# Fitting a nanobody to a charged helix and a hydrophobic patch

This site on N-acetylserotonin O-methyltransferase-like protein isoform X2 poses a problem of mixed chemistry. One helix presents positive and negative charges side by side, while nearby strands and helices offer hydrophobic side chains and backbone hydrogen-bonding groups.

Target sequence, possibly a single domain: MLESTVQVLASGRTILASGSPRRQDIMRHLRINAEVVPSLYDEKLDRSKYKGHGEYVQDIAKYKVHEVYERLKGDLVPPSLIIGGDTMVTMGDVIYGKPRSEVEAFQMLSSLANKQHIVYTGVCLKTPKSELQFYEAAKVKFGDISEKQIREYIKTGIKQEATVFRV

Starting nanobody: EVQLVESGGGLVQPGGSLRLSCAASGGTSSLYAAGWFRQAPGKEREFVAAIDPEIFSLAYADSVKGRFTISADNSKNTAYLQMNSLKPEDTAVYYCAKKLLRLFYDWGQGTLVTVSS

Here is the predicted structure of the unmutated complex.
């Protein structure tokens, strides 16, 4: 149902306000022909103003979309739909950001090993006249793996910048 | 169009090891998340393992925990399944697929693994 609605809305000039390979694959799977315009929004939104992670991440998605809309609304053919999203990995009150080093990556993955964590995904859909935002939460598990397997995983992820840019 | 090609299958004795590879090409060609499934003759396709590094997701079927390890090498756009301590019941055609959250798509053609004494 939501997929069909988004496909109808995407009949005009459609923008994906994200450079994420994951979100680009979502567009392809939904058969949405979207022009990629990465958002320049600086994620300085105060987390303490929000009751939960879901409300926080959907507003980040909203502001990413708004930044792109403001840049493009004056075009000769302005966007008819802008799609944005944001993804946040959490455990309890802790938000897991992009690791800045191999040491930090190892500490993060070791703390998640054999435990459940929650991934929040915020989404914003904007047309010139209306806007929809929502979030989804999913329980995920980083499986029981050895220290050697964690270190090998980190080596692969650090060598590929796209992997490091997640979250 | 993303194309996934599995390799590394073959005949192995019980207790042996094999490493399967799943290489992606075409389209965006990024293999940021992947899963392995298998199908034994006369049975339905069943989940084996999946990895999604962006959300720190790593999962195994109970039947393979401790014996199989899924991994990825993003520099080669390839996912792997290391299979140790193989049993005759692991005999199946193994398929890889691209993963988007709980959705699996762009399936490969499969590689046969036979475990027999």
């Amino acid at each position: 149902m939501l997929e069909s609605t988004v496909q109808v809305l995407a009949s005009g000039r459609t923008i994906l306000a994200s450079g994420s390979p994951r979100r680009q694959d979502i567009m392809r799977h939904l058969r949405i022909n979207a022009e990629v315009v990465p958002s320049l929004y600086d994620e300085k939104l105060d987390r303490s103003k929000y009751k939960g992670h879901g409300e926080y991440v959907q507003d980040i998605a909203k502001y990413k979309v708004h930044e792109v809309y403001e840049r493009l609304k004056g075009d000769l053919v302005p966007p008819s739909l802008i799609i944005g999203g944001d993804t946040m990995v959490t455990m309890g009150d802790v938000i897991y950001g992009k690791p800045r080093s191999e040491v930090e990556a190892f500490q993060m993955l070791s703390s998640l090993a054999n435990k459940q964590h929650i991934v929040y995904t915020g989404v914003c859909l904007k047309t010139p006249k209306s806007e929809l935002q929502f979030y989804e939460a999913a329980k995920v598990k980083f499986g029981d793996i050895s220290e050697k397997q964690i270190r090998e995983y980190i080596k692969t992820g650090i060598k590929q910048e796209a992997t490091v840019f997640r979250v | 169009e993303v194309q996934l090609v599995e390799s590394g299958g073959g005949l192995v004795q019980p207790g042996g090891s094999l490493r399967l590879s799943c290489a992606a090409s075409g389209g965006t060609s990024s293999l940021y998340a992947a899963g392995w499934f298998r199908q034994a003759p006369g049975k339905e396709r069943e989940f084996v393992a999946a990895i999604d590094p962006e959300i720190f997701s790593l999962a195994y079927a109970d039947s393979v925990k401790g014996r199989f390890t899924i991994s990825a090498d993003n520099s080669k756009n390839t996912a792997y399944l290391q299979m140790n301590s193989l049993k005759p019941e692991d005999t199946a055609v193994y398929y890889c697929a691209k993963k988007l959250l709980r959705l699996f798509y762009d399936w490969g053609q499969g590689t046969l693994v036979t475990v027999s004494s």

All structures and binding changes here come from computation, not experiment. Numbering is sequential along each chain, without an antibody scheme.

Initially, binder D52 and E54 form salt bridges with target R22, and binder K98 pairs with target D25. Binder I55, F56 and L58, in CDR2, cover the hydrophobic surface. Each trial makes swaps in the parent, the best binder so far.

## Trial 1: I55->S

What does serine do at this CDR2 position?

Prediction: I55->S is predicted to impair binding. Isoleucine rests against target V119 and makes a backbone hydrogen bond to target H117. Losing nonpolar bulk may explain the cost, but the variant cannot be placed reliably. The parent stays.

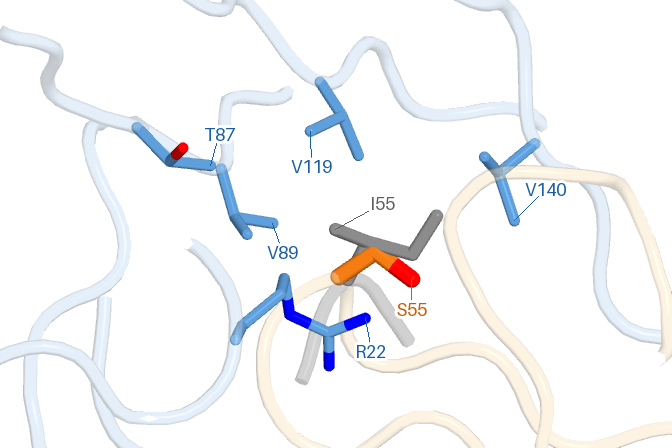
I55->S near target V89, V119 and V140, with the old side chain gray, the new one orange and target residues blue. Dashes in these pictures mark polar contacts in a single prediction; only those that persist from model to model count as bonds in the text.

## Trial 2: E54->F, K98->Y, L101->H

How do three ring-bearing side chains fare?

Prediction: These swaps are predicted to impair binding severely and are dropped. Binder E54 and K98 supply salt bridges to target R22 and D25, while binder L101 only grazes that arginine. Removing both charges is a plausible cause, though the new pose is uncertain and no swap is isolated.

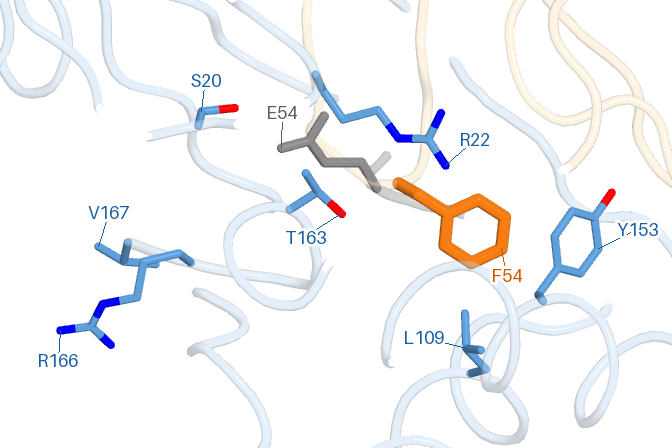
E54->F with target residues including S20, R22 and R166.

## Trial 3: T28->N, F56->I, R102->Y

What follows from one swap in each CDR?

Prediction: Binding is predicted to stay about level, so the parent remains. Binder I56 keeps the packing on target V89 and L112 but trades target M108 and L109 for H117 and F142. Binder N28 gains faint helix contacts, while position 102 loses its faint contacts. Gains and losses may cancel.

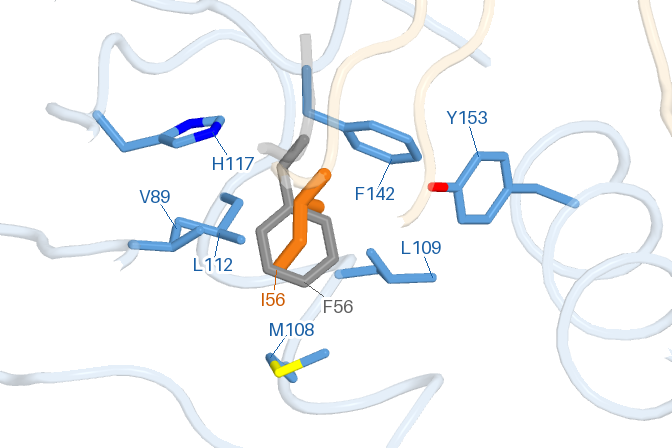
F56->I among target V89, M108, L109, L112, H117 and F142.

## Trial 4: Y32->S, L103->V

Does shrinking these two side chains matter?

Prediction: Little change in binding is expected, and the parent is kept. Binder position 32 lets go of target R22 and D25, and position 103 stops brushing target H29. A new hydrogen bond from binder S29 to target D25, plus binder V2 against target R28, may compensate.

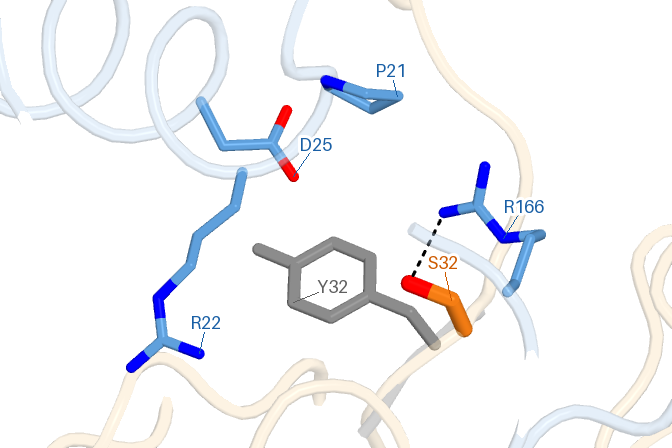
Y32->S beside target P21, R22 and D25.

## Trial 5: Y32->R, I55->T

What do arginine in CDR1 and threonine in CDR2 do together?

Prediction: The pair is predicted to leave binding much the same and is not adopted. Binder R32 meets target Q160 instead of R22 and D25. Binder T55 preserves the contacts with target H117 and V119, perhaps because threonine, unlike serine, branches as isoleucine does.

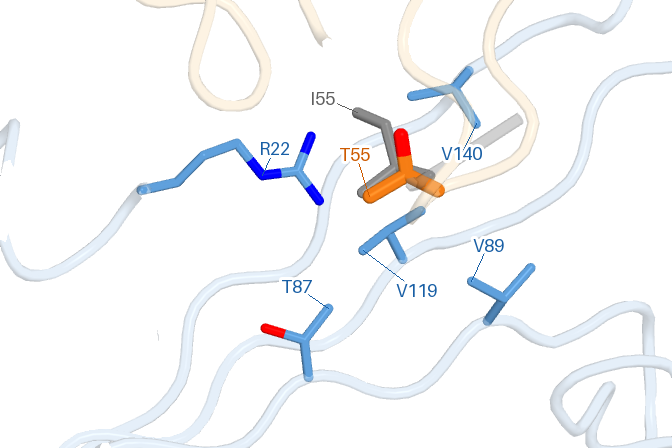
I55->T with target T87, V89, V119 and V140.

## Trial 6: D106->Y

What happens when a CDR3 aspartate becomes tyrosine?

Prediction: D106->Y is predicted to improve binding and joins the parent. The aspartate has no stable contact, and tyrosine only skims target H29. The benefit may be indirect: binder L100 exchanges target R22 for D25 and H29, and binder Y32 picks up target P21.

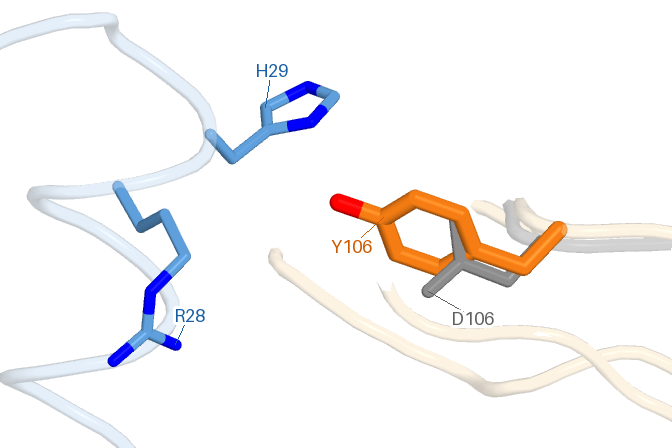
D106->Y near target R28 and H29.

## Trial 7: S30->E, I55->L

How does a CDR1 glutamate combine with a CDR2 leucine?

Prediction: Together they are predicted to impair binding sharply, so the parent stands. Binder E30 reaches target P21, where serine has no lasting contact, and binder L55 retains target H117 and V119. These contacts do not explain the loss.

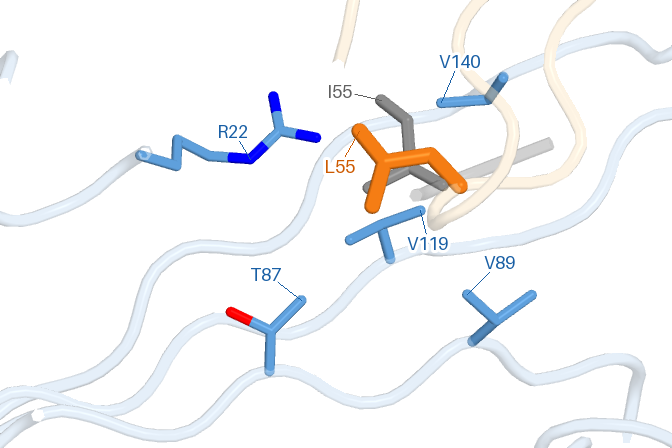
I55->L near target R22, V119 and V140.

## Trial 8: I55->L, R102->D, Y105->V

What if that leucine accompanies two CDR3 swaps?

Prediction: Modelled binding hardly changes, and the parent stays. Binder L55 keeps isoleucine's contacts, and position 102 remains disengaged. Binder V105 still lies against target H29 without tyrosine's hydrogen bond, suggesting that bond is dispensable in this combination.

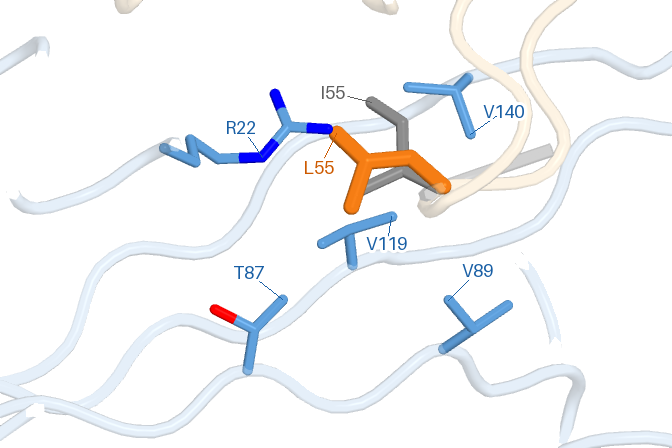
I55->L alongside target T87, V89 and V119.

## Trial 9: I55->L

What does the leucine do alone?

Prediction: Alone, I55->L is predicted to impair binding and is discarded. Its contacts with target H117 and V119 persist, but binder framework residue K65 loses its packing and salt bridge with target D144. Different branching may subtly shift how the nanobody sits.

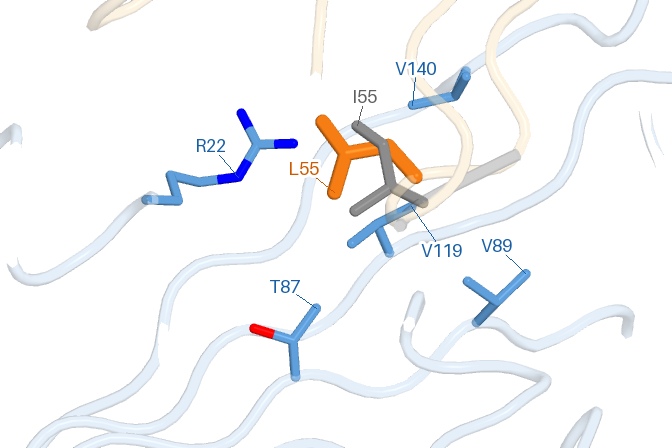
I55->L with target V89, V119 and V140.

## Trial 10: P53->L, S57->G, L103->V

How do two CDR2 swaps fare with a smaller CDR3 residue?

Prediction: The trio is predicted to improve binding and is carried forward. Binder L53 packs against target Y153, which proline only brushes. Binder position 57 stays in light contact with target V140 and K141, and V103 has no regular partner. Elsewhere, binder R102 gains a salt bridge to target E136, although binder F56 loses its backbone hydrogen bond and binder K65 nears the similarly charged target K141. The leucine packing may help, but no swap can claim sole credit.

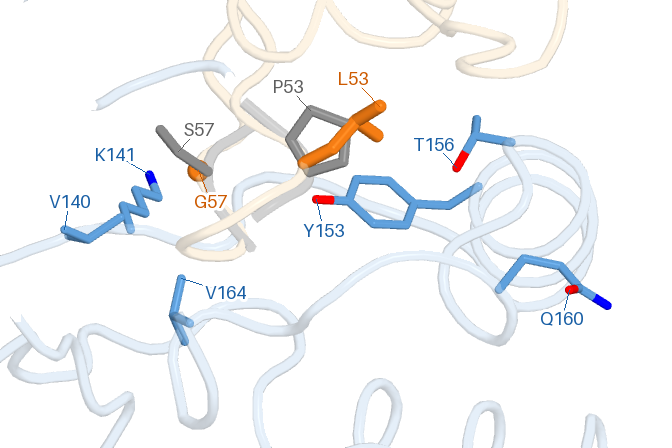
P53->L and S57->G with target V140, K141, Y153 and V164.

## Trial 11: K99->R, L100->V

Do two conservative CDR3 swaps make a difference?

Prediction: They are predicted to improve binding, giving a new parent. Binder position 99 holds no contact before or after, while V100 keeps target D25 and H29 but releases I26. Binder T28 gains a hydrogen bond to target R28, binder A72 pairs backbones with target G157, and binder L101 meets target H29. This suggests a broader resettling, attributable to either swap or both.

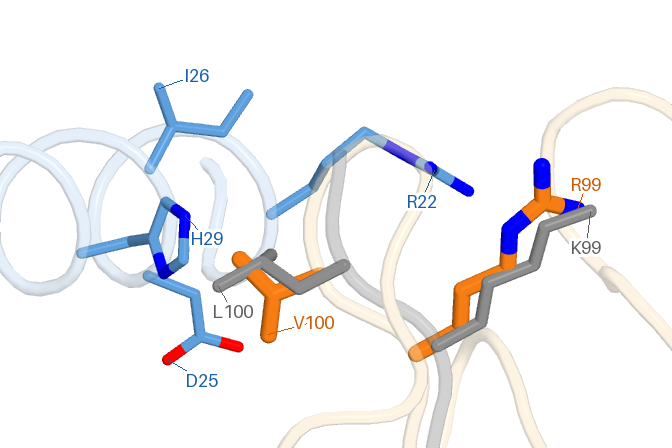
L100->V and K99->R near target R22, D25, I26 and H29.

## Trial 12: S30->E, Y106->D

What comes of adding two negative charges?

Prediction: This pair is predicted to impair binding, so the parent holds. Binder position 30 touches target P21 either way, and binder D106 turns a faint contact with target R28 into a salt bridge. However, the three contacts gained in trial 11 disappear, which may outweigh that bridge.

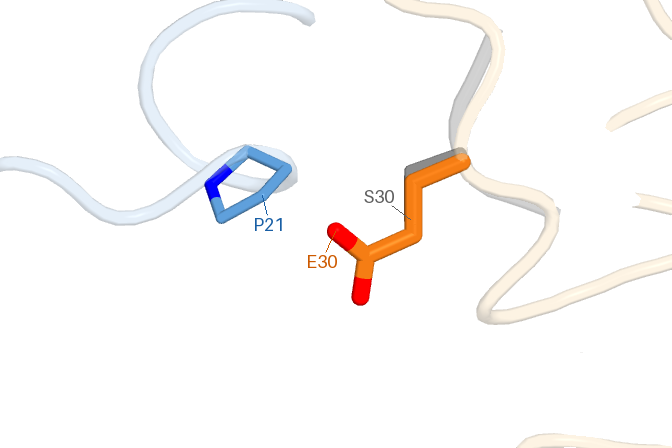
S30->E beside target P21.

## Trial 13: S30->E

How does the glutamate behave by itself?

Prediction: S30->E is predicted to impair binding and is left out. Packing on target P21 survives, but binder F56 loses target I158 and binder A72 loses its backbone bond to target G157. The longer, charged side chain may disturb the overall fit.

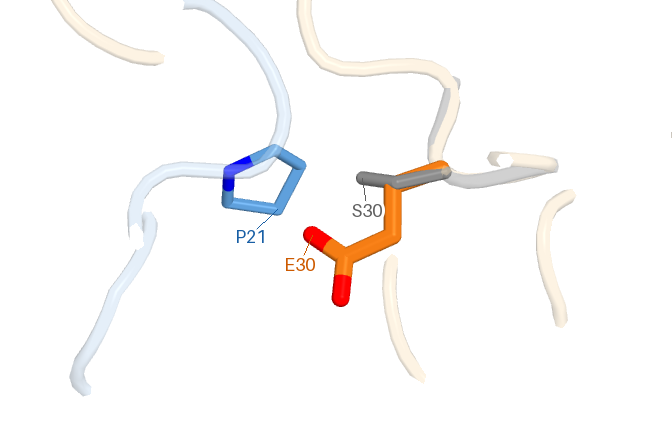
S30->E and target P21.

## Trial 14: S29->I, I55->L, V100->L

What do three aliphatic replacements do?

Prediction: The combination is predicted to impair binding greatly and is set aside. Binder I29 newly grazes target D25, binder L55 trades target V140 for R22, and binder L100 regains target I26. Meanwhile, binder T28 loses its hydrogen bonds to target D25 and R28, and binder S30 leaves target P21. A dislodged CDR1 could account for the cost.

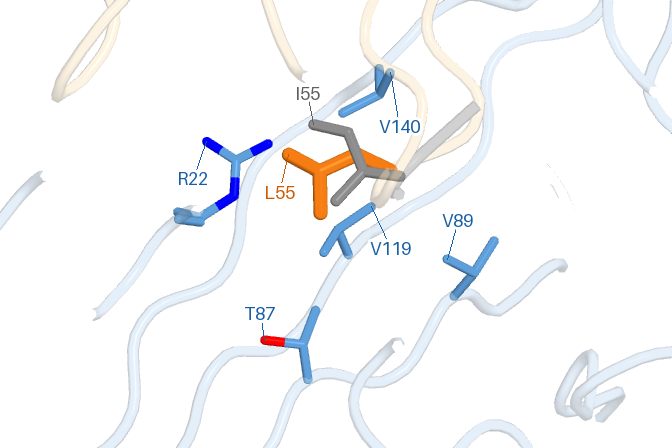
I55->L among target R22, V119 and V140.

## Trial 15: I55->L

What does leucine alone do in the current parent?

Prediction: Binding is predicted to be essentially unchanged, and the parent is retained. Binder L55 again trades target V140 for R22. Binder A72 loses its bond to target G157, perhaps offset by binder D73 engaging target Q160. Comparison with trial 9 suggests that this swap's effect depends on the surrounding sequence.

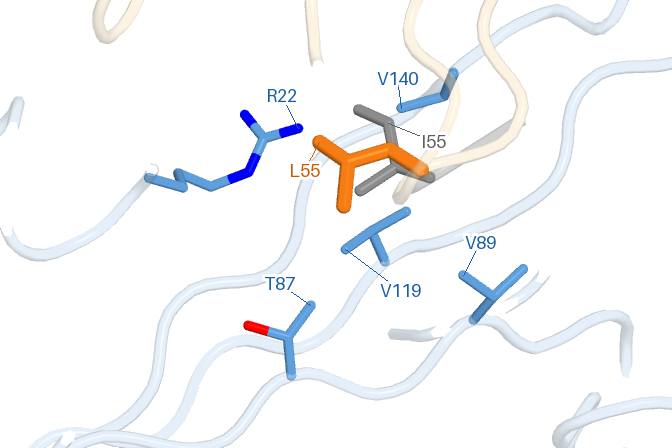
I55->L near target R22, T87, V89, V119 and V140.

## The resulting design

The best design comes from trial 11 and is predicted to bind far better than the start. It carries P53->L, S57->G, K99->R, L100->V, L103->V and D106->Y.

Final sequence: EVQLVESGGGLVQPGGSLRLSCAASGGTSSLYAAGWFRQAPGKEREFVAAIDLEIFGLAYADSVKGRFTISADNSKNTAYLQMNSLKPEDTAVYYCAKRVLRVFYYWGQGTLVTVSS

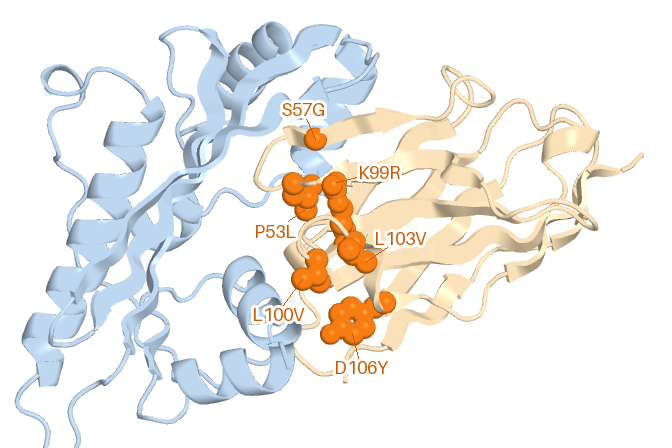
The whole final complex, with the target pale blue, the binder pale orange and side chains that differ from the start as orange spheres.

## What this target wants

The predictions favor a hydrophobic CDR2 face: binder I51 and L53 on target Y153, binder I55 on target V119 and V140, and binder F56 among target V89, M108, L109 and L112. Binder L58 adds packing and backbone hydrogen bonds to target K141 and G143, supported by framework backbone bonds to target T156 and G157.

At the charged helix, they favor complementary partners: acidic binder D52 and E54 for target R22, and basic binder K98 for target D25. Binder T28 contributes hydrogen bonds, while binder V100, L101 and Y105 cover target H29. Tyrosine is preferred to aspartate at binder position 106, despite little direct contact. Binder positions 32, 56 and 105 tolerate the replacements tried, at least in combination.

The predictions argue against glutamate at binder position 30, serine at 55, and the combined swaps that remove the charges at 54 and 98. Leucine at 55 offers no predicted advantage over isoleucine and can be costly, even when its own contacts look intact.